Nanobody design against UPF0310 protein CBF30_03365

A surface of mixed charge is awkward to bind: its polar groups are already well served by water, and a partner must replace that water without putting like charges together. The site on UPF0310 protein CBF30_03365, from Enterococcaceae, poses this problem. It consists mostly of loops, with acidic and basic side chains alongside glutamines and a few nonpolar groups.

Target sequence: MNATRYWIGVASYDHVSTGVKQQFCQVCHGKSTPLNRMNTGDWLIYYSPKYHFKDSEPYQHFTALGQILDAAAYQVEMAPHFLPFRRDVRYRKNITPLALSFVQQHPLWSEYQSRLRFGHFEIPHELFALIGKELTKYK

Starting nanobody: QVQLQESGGGLVQPGGSLRLSCAASGTISLENRAGWYRQAPGKERELVASIFKDDDTDYAESVEGRFTISRDNVKNTLYLQMNSLKPEDTAMYYCRDFSTNSWGQGTQVTVSS

A model of the two together, with the target as the first chain:
Amino acid sequence: MNATRYWIGVASYDHVSTGVKQQFCQVCHGKSTPLNRMNTGDWLIYYSPKYHFKDSEPYQHFTALGQILDAAAYQVEMAPHFLPFRRDVRYRKNITPLALSFVQQHPLWSEYQSRLRFGHFEIPHELFALIGKELTKYK
Amino acid sequence: QVQLQESGGGLVQPGGSLRLSCAASGTISLENRAGWYRQAPGKERELVASIFKDDDTDYAESVEGRFTISRDNVKNTLYLQMNSLKPEDTAMYYCRDFSTNSWGQGTQVTVSS
Repeated sequence: MNATRYWIGVASYDHVSTGVKQQFCQVCHGKSTPLNRMNTGDWLIYYSPKYHFKDSEPYQHFTALGQILDAAAYQVEMAPHFLPFRRDVRYRKNITPLALSFVQQHPLWSEYQSRLRFGHFEIPHELFALIGKELTKYK
Repeated sequence: QVQLQESGGGLVQPGGSLRLSCAASGTISLENRAGWYRQAPGKERELVASIFKDDDTDYAESVEGRFTISRDNVKNTLYLQMNSLKPEDTAMYYCRDFSTNSWGQGTQVTVSS
């Protein structure tokens, strides 16, 4: 049995919102490799630097929490010549977006903030528990 | 070679009801996660309802309270009961098995007076 792993993915809030409604994740501009690294039962938290992809103003919130489902990554056509990979996710309901500044107060976060530029990376359980608790505190 | 076959679409007046069926055959089993999507002309295909292996269900906000997804594992069939239909529900409806990413051919639902 593999230990559960915890991940952060990066996407604008409008893209995250679409994925939550349609129960999938898409990271790193639709690449399959990051999706294949995640095991069934792993947890994904989204971070959204912007509300809309093309915005100039920052948003900088964590915006979704879900568990990777038992299905392989699959390819879709979002637009002509844009065929990203997706993976099915069971998202938690009643999420309240969490400002990055809250998480920046935690000492461990300093080791991980620069990884946001990578678009998808693993985090320790302690950070997952901190962020996940705050995302779901207003059930 | 048709492994998912939808049926039950048709023309109905606003406020009416329809029941869609999706029969699975071959290696496809609808006991895992399965769902219904719809696509209106000029729009992206959208998830309408899904049912998980543990029988928990999820619905798009636009149909919650009006549509009910269910399945019969003996018949290997997925259902969508659609009540209180509105013109906005007009679309081609598709069945999907998530584990195999298999789709049916679709069944047309048209809601108009």

The target offers Asp70 and Asp88 as acids, Arg90 and Lys93 as bases, the amides of Gln22 and Gln23, and the surfaces of Leu69 and Tyr74. All structures and binding effects here are computed, and none has been measured. Each trial changes the baseline, meaning the best nanobody so far, and is compared with it.

Trial 1. Asp54Glu/Asp58Thr/Arg96Ser alters three charged residues of the starting nanobody. In CDR2, Asp54 forms a salt bridge with target Arg90, while Asp58 pairs with target Lys93 and hydrogen-bonds to target Gln23. In CDR3, Arg96 pairs with target Asp88. Predicted affinity falls sharply, and the baseline stands. The variant has no reliable placement on the target. Disturbing several charge pairs at once is a plausible cause, but their shares cannot be separated.

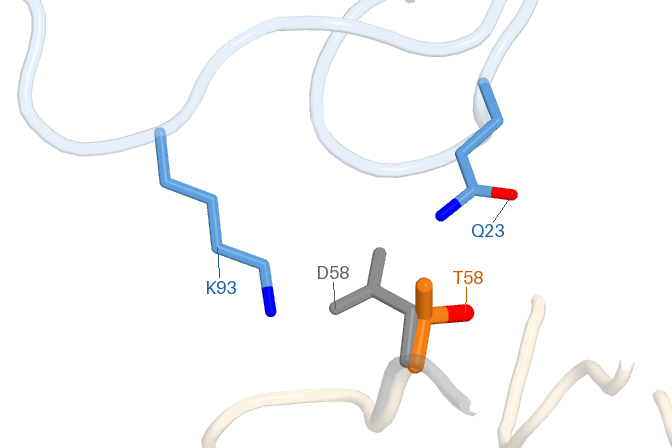
Asp58Thr is laid onto the earlier pose near target Gln23 and Lys93, with the old side chain gray, the new one orange and target residues blue. These views use one predicted model apiece and draw its polar contacts as dashes; some don't hold up in repeat predictions, and the text doesn't count them.

Trial 2. Arg33Gly/Asp54Gln/Arg96His replaces the partners of target Arg90 and Asp88 at positions 54 and 96, along with CDR1 Arg33, which hydrogen-bonds to target Gln23 and rests against it and Leu69. The combination is predicted to weaken binding greatly and is dropped. The modelled complex is too uncertain to show new contacts. Glycine and histidine may lack the reach of the arginines, though no single change can be blamed.

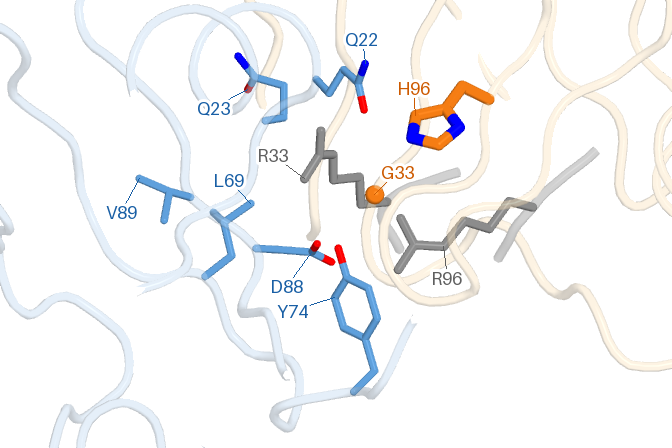
Arg33Gly and Arg96His are shown with target Gln23, Leu69, Tyr74 and Asp88.

Trial 3. Asp58Asn puts a neutral amide in place of the carboxylate that meets target Gln23 and Lys93. The change is predicted to be harmless but brings no gain, so Asp58 stays. Asn58 still touches target Gln23, without the hydrogen bond or the salt bridge, and binder Arg33 no longer lies against that glutamine. The bonds made by Asp58 seem to be worth little overall, perhaps because they only just repay the cost of taking water from a charge.

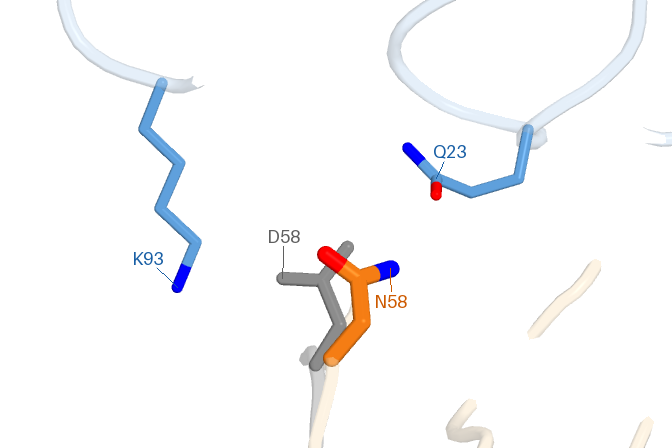
Asp58Asn is shown beside target Gln23 and Lys93.

Trial 4. Asp54Ile exchanges a CDR2 partner of target Arg90 for a branched hydrocarbon. Predicted affinity rises substantially, and this variant becomes the baseline. Ile54 makes no lasting contact with the target, and the nanobody shifts. Its framework Tyr37 now lies against target Gln22 and hydrogen-bonds to that residue's backbone, while its Leu47 lets go of Gln22. Binder Arg33 loses its packing against target Gln23 and approaches the like charge of target Arg90. The gain may come from the new placement as a whole, since the contacts at position 54 do not explain it.

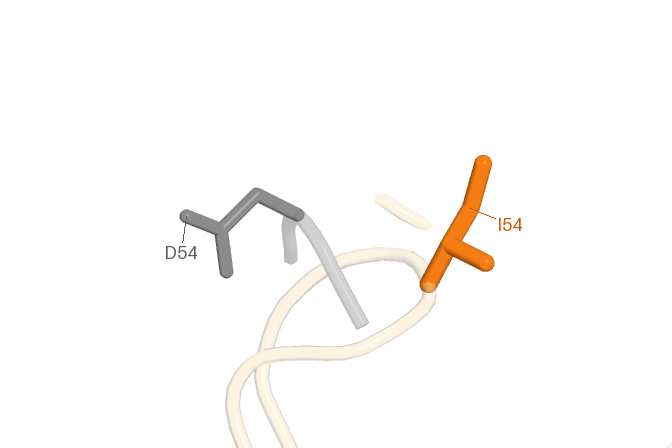
Asp54Ile is shown with the old binder laid onto the new pose and no target residue near enough to draw.

Trial 5. Asp56Trp/Arg96Asn/Phe98Tyr acts on CDR2 and CDR3. Binder Asp56 pairs with target Arg90, while binder Arg96 and Phe98 meet target Asp88 through a salt bridge and packing, respectively. Together the changes are predicted to be very harmful, and none is kept. No dependable pose emerges. The loss of two complementary charges could be responsible, as could the bulk of tryptophan.

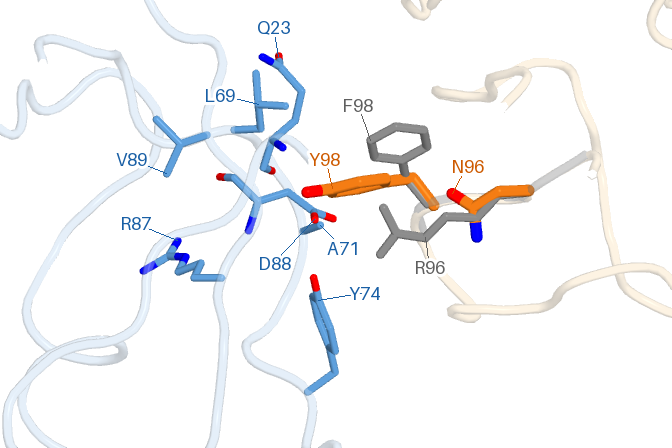
Phe98Tyr and Arg96Asn are laid onto the earlier pose among target residues including Gln23, Leu69, Tyr74 and Asp88.

Trial 6. Thr57Ser/Tyr59Trp/Asn101Asp changes two CDR2 residues whose backbones hydrogen-bond to target Arg90 and Lys93, respectively, and a CDR3 residue that rests on target Tyr74. Predicted affinity falls steeply, leaving the baseline as it is. With no trustworthy pose, the cause remains open. A new charge beside an aromatic ring and a larger ring at position 59 are both candidates.

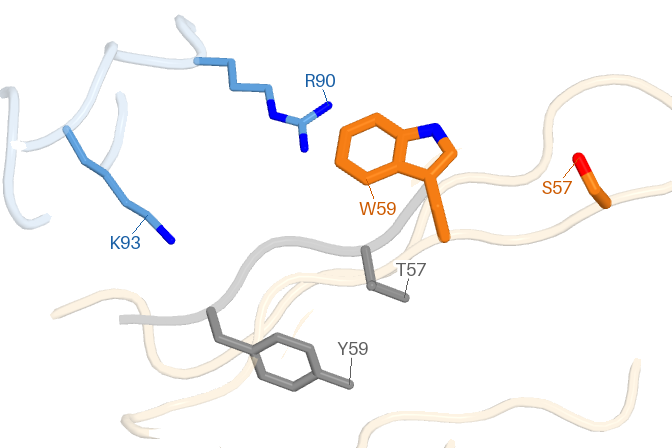
Tyr59Trp and Thr57Ser are overlaid on the earlier pose with target Arg90 and Lys93.

Trial 7. Tyr59Glu places an acid on the residue whose backbone bonds to target Lys93. This is predicted to weaken binding, and Tyr59 is retained. The backbone bond survives, but binder Glu64 loses its salt bridge to the same lysine. An added acid near a target base may thus upset an existing pair without forming its own.

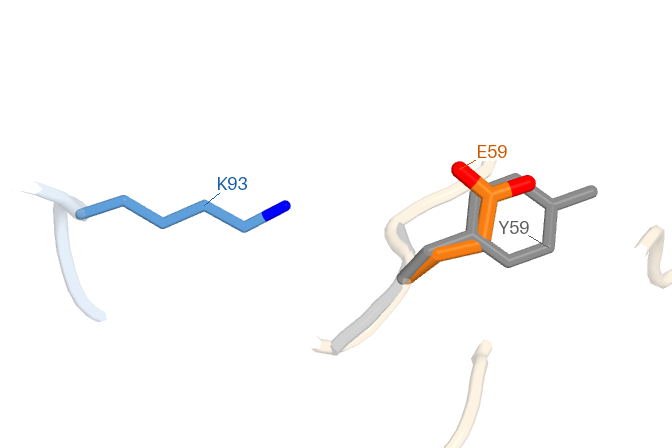
Tyr59Glu is shown with target Lys93.

Trial 8. Asp56Asn neutralizes the CDR2 side chain that pairs with target Arg90, while nearly preserving its shape. A large fall in predicted affinity follows, so Asp56 stays. The variant cannot be placed with confidence. Because this small change is made alone, it suggests that the charge itself matters, at least in a baseline that already lacks Asp54.

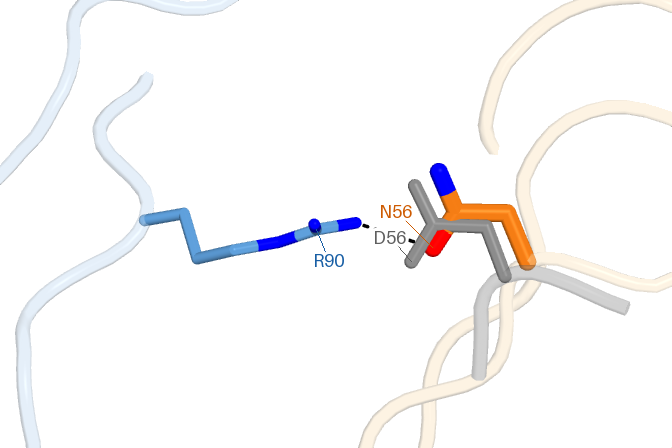
Asp56Asn is shown with target Arg90.

Trial 9. Thr57Leu puts a larger, nonpolar side chain on the residue whose backbone bonds to target Arg90. Predicted affinity is essentially unchanged, and the baseline keeps threonine. Leu57 makes the same bond, which probably explains the tolerance: a main-chain contact need not depend on the side chain.

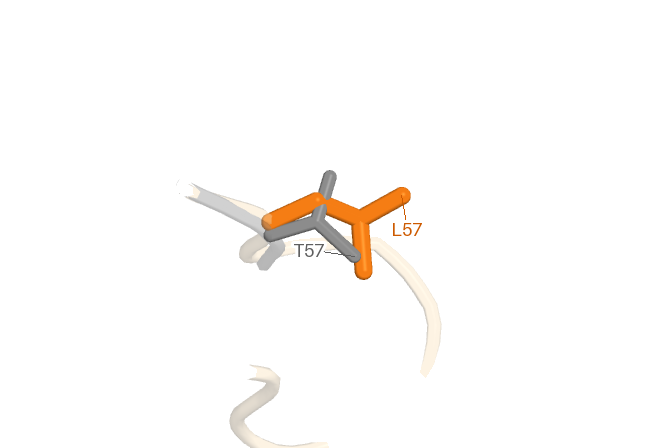
Thr57Leu is shown with no target residue close enough to draw.

Trial 10. Ile54Asp/Phe98Arg/Ser99Arg restores the CDR2 acid and adds two bases to CDR3. Of the old residues, only Phe98 touches the target steadily, lying against its Asp88. The set is predicted to strengthen binding and becomes the baseline. Binder Asp54 again pairs with target Arg90, and binder Arg99 with target Asp70. Binder Arg98 forms a salt bridge with target Asp88 and lies along target Gln23, hydrogen-bonding to its side chain and backbone. The pose shifts too: binder Leu47 takes target Gln22 back from binder Tyr37, binder Ser50 bonds to target Gln23, and binder Arg33 is no longer close to target Arg90. Better charge matching is the likely reason, with credit going to the group.

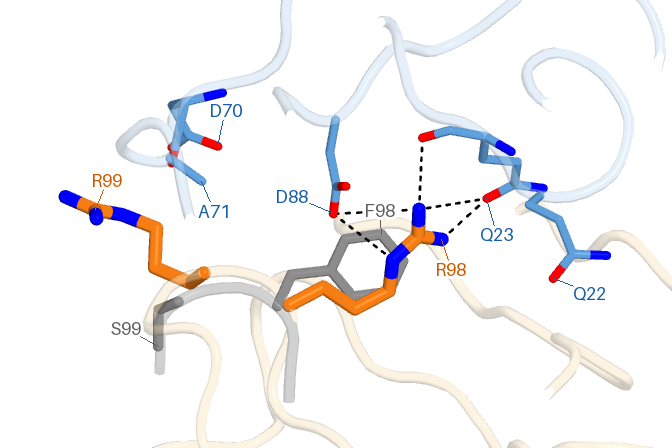
Phe98Arg and Ser99Arg are shown with target Gln22, Gln23, Asp70 and Asp88.

Trial 11. Asp55Gly removes a CDR2 side chain that has no persistent contact with the target. The change is predicted to be strongly harmful and is discarded. Gly55 makes no steady contact either, yet binder Arg98 loses its packing and side-chain hydrogen bond with target Gln23, while binder Arg33 gains a bond to that glutamine. Glycine may loosen the loop and so disturb the interface indirectly.

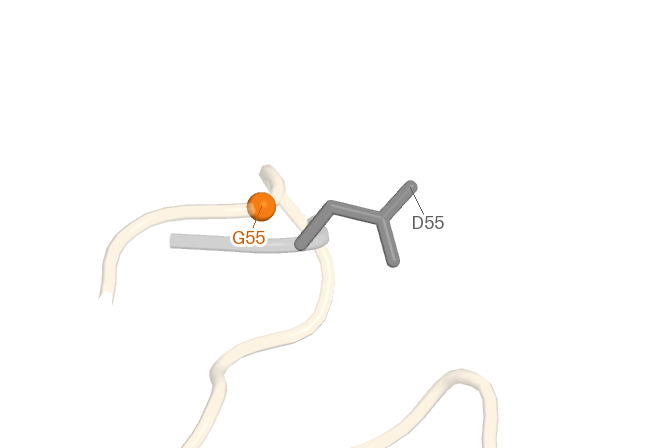
Asp55Gly is shown with no target residue within drawing range.

Trial 12. Glu31Arg/Arg33Asn changes CDR1, where Glu31 has no regular target partner and Arg33 leans on target Leu69. Predicted affinity rises, and both changes enter the baseline. Arg31 finds no steady partner, and Asn33 only grazes target Leu69 and Asp70, but binder Phe52 and Arg98 now settle against that leucine. The shorter residue at 33 may make room for them, although an electrostatic effect from position 31 cannot be excluded.

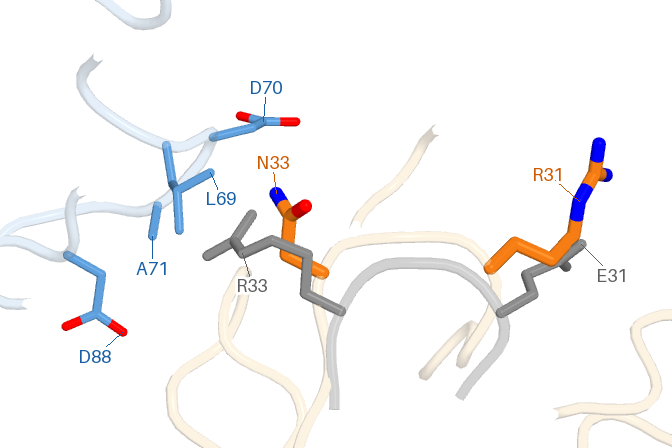
Arg33Asn and Glu31Arg are shown with target Leu69, Asp70, Ala71 and Asp88.

Trial 13. Phe52Ile/Asp54Asn/Asn101Ser replaces the CDR2 ring that spans target Gln23, Leu69 and Arg90, an acid paired with that arginine, and the CDR3 amide lying on target Tyr74. These changes are predicted to weaken binding severely and are not carried forward. No pose is clear enough to inspect. Reduced packing and a lost charge pair may both contribute.

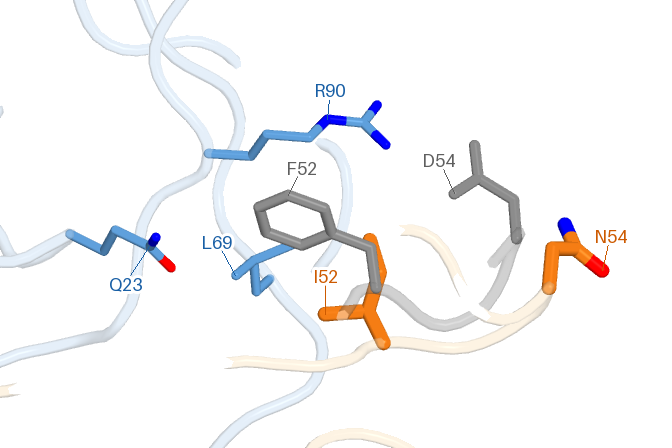
Phe52Ile and Asp54Asn are shown with target Gln23, Leu69 and Arg90.

Trial 14. Lys53Phe/Arg98Lys changes a CDR2 lysine that just brushes target Asp70 and the CDR3 arginine that engages target Gln23, Leu69 and Asp88. Predicted affinity holds about level, so the baseline stays. Phe53 has only marginal contact with target Arg90. Lys98 keeps a hydrogen bond to target Gln23 but loses the packing and salt bridge, while binder Asn33 closes on target Leu69. A long cation that reaches the glutamine may be enough, unless Phe53 is offsetting a loss.

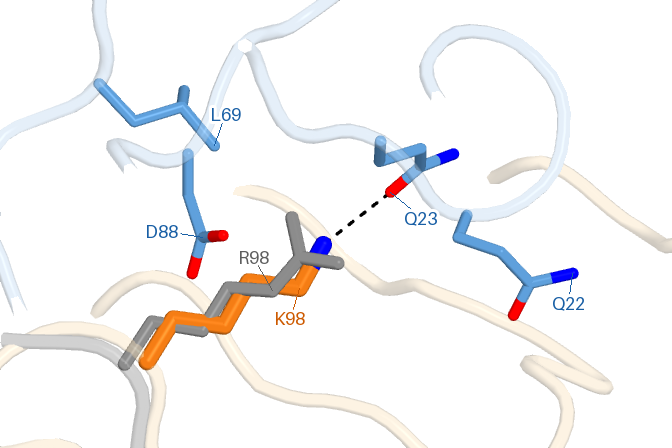
Arg98Lys is shown with target Gln22, Gln23, Leu69 and Asp88.

Trial 15. Arg98Ser substitutes a short hydroxyl side chain for the same partner of target Gln23, Leu69 and Asp88. This is predicted to be harmful, and arginine is kept. Ser98 hydrogen-bonds to target Asp88 but no longer touches the other two, and binder Asn33 again meets target Leu69. Comparison with lysine suggests that the cost lies in lost reach, lost charge or both.

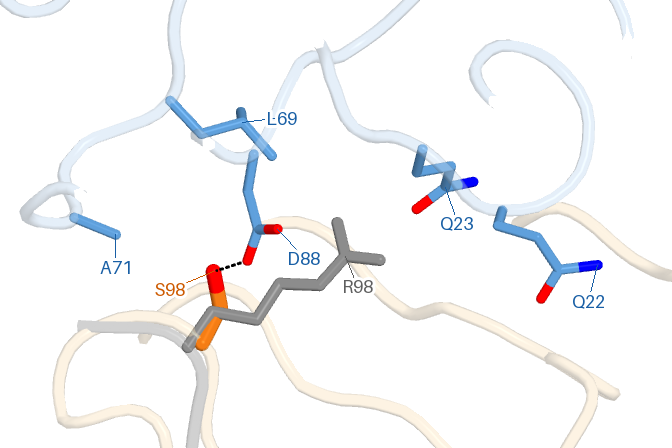
Arg98Ser is shown with target Gln23, Leu69, Ala71 and Asp88.

The best design overall comes from trial 12 and is predicted to bind far more strongly than the start, with a confidently modelled interface. It carries Glu31Arg/Arg33Asn/Phe98Arg/Ser99Arg, position 54 having returned to aspartate.

Final nanobody: QVQLQESGGGLVQPGGSLRLSCAASGTISLRNNAGWYRQAPGKERELVASIFKDDDTDYAESVEGRFTISRDNVKNTLYLQMNSLKPEDTAMYYCRDRRTNSWGQGTQVTVSS

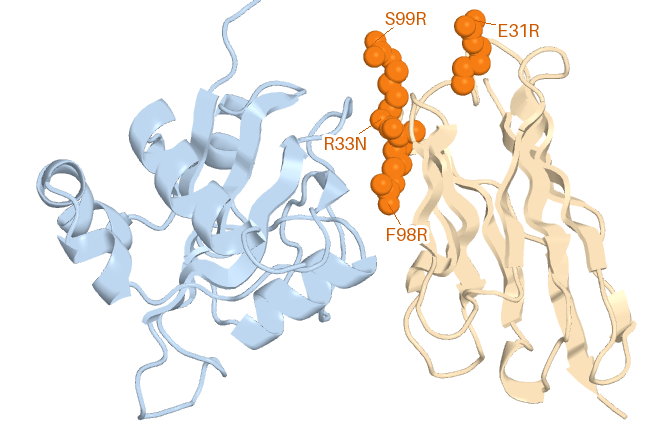
The whole final complex is shown with the target pale blue, the binder pale orange and side chains that differ from the start as orange spheres.

The predictions favor a binder with an acidic CDR2 facing target Arg90 and Lys93, and a basic CDR3, with arginines at 96, 98 and 99, facing target Asp88 and Asp70. Single changes give the clearest support to binder Asp56, to a long cation at 98, and to Asp55, which probably acts indirectly. The acids at 54 and 58 appear more negotiable, and position 57 accepts leucine.

Around these charges, the favored design sets Phe52 against target Gln23, Leu69 and Arg90, Leu47 against target Gln22 and Gln23, and Asn101 against target Tyr74. Its Ser50 and Asn32 hydrogen-bond to target Gln23 and Asp70, respectively, and Asn33, tried only with Arg31, may leave space around target Leu69. The predictions argue against neutralizing binder Asp56, placing glycine at 55, adding an acid at 59 or shortening 98 to serine, and against stripping several charge pairs at once.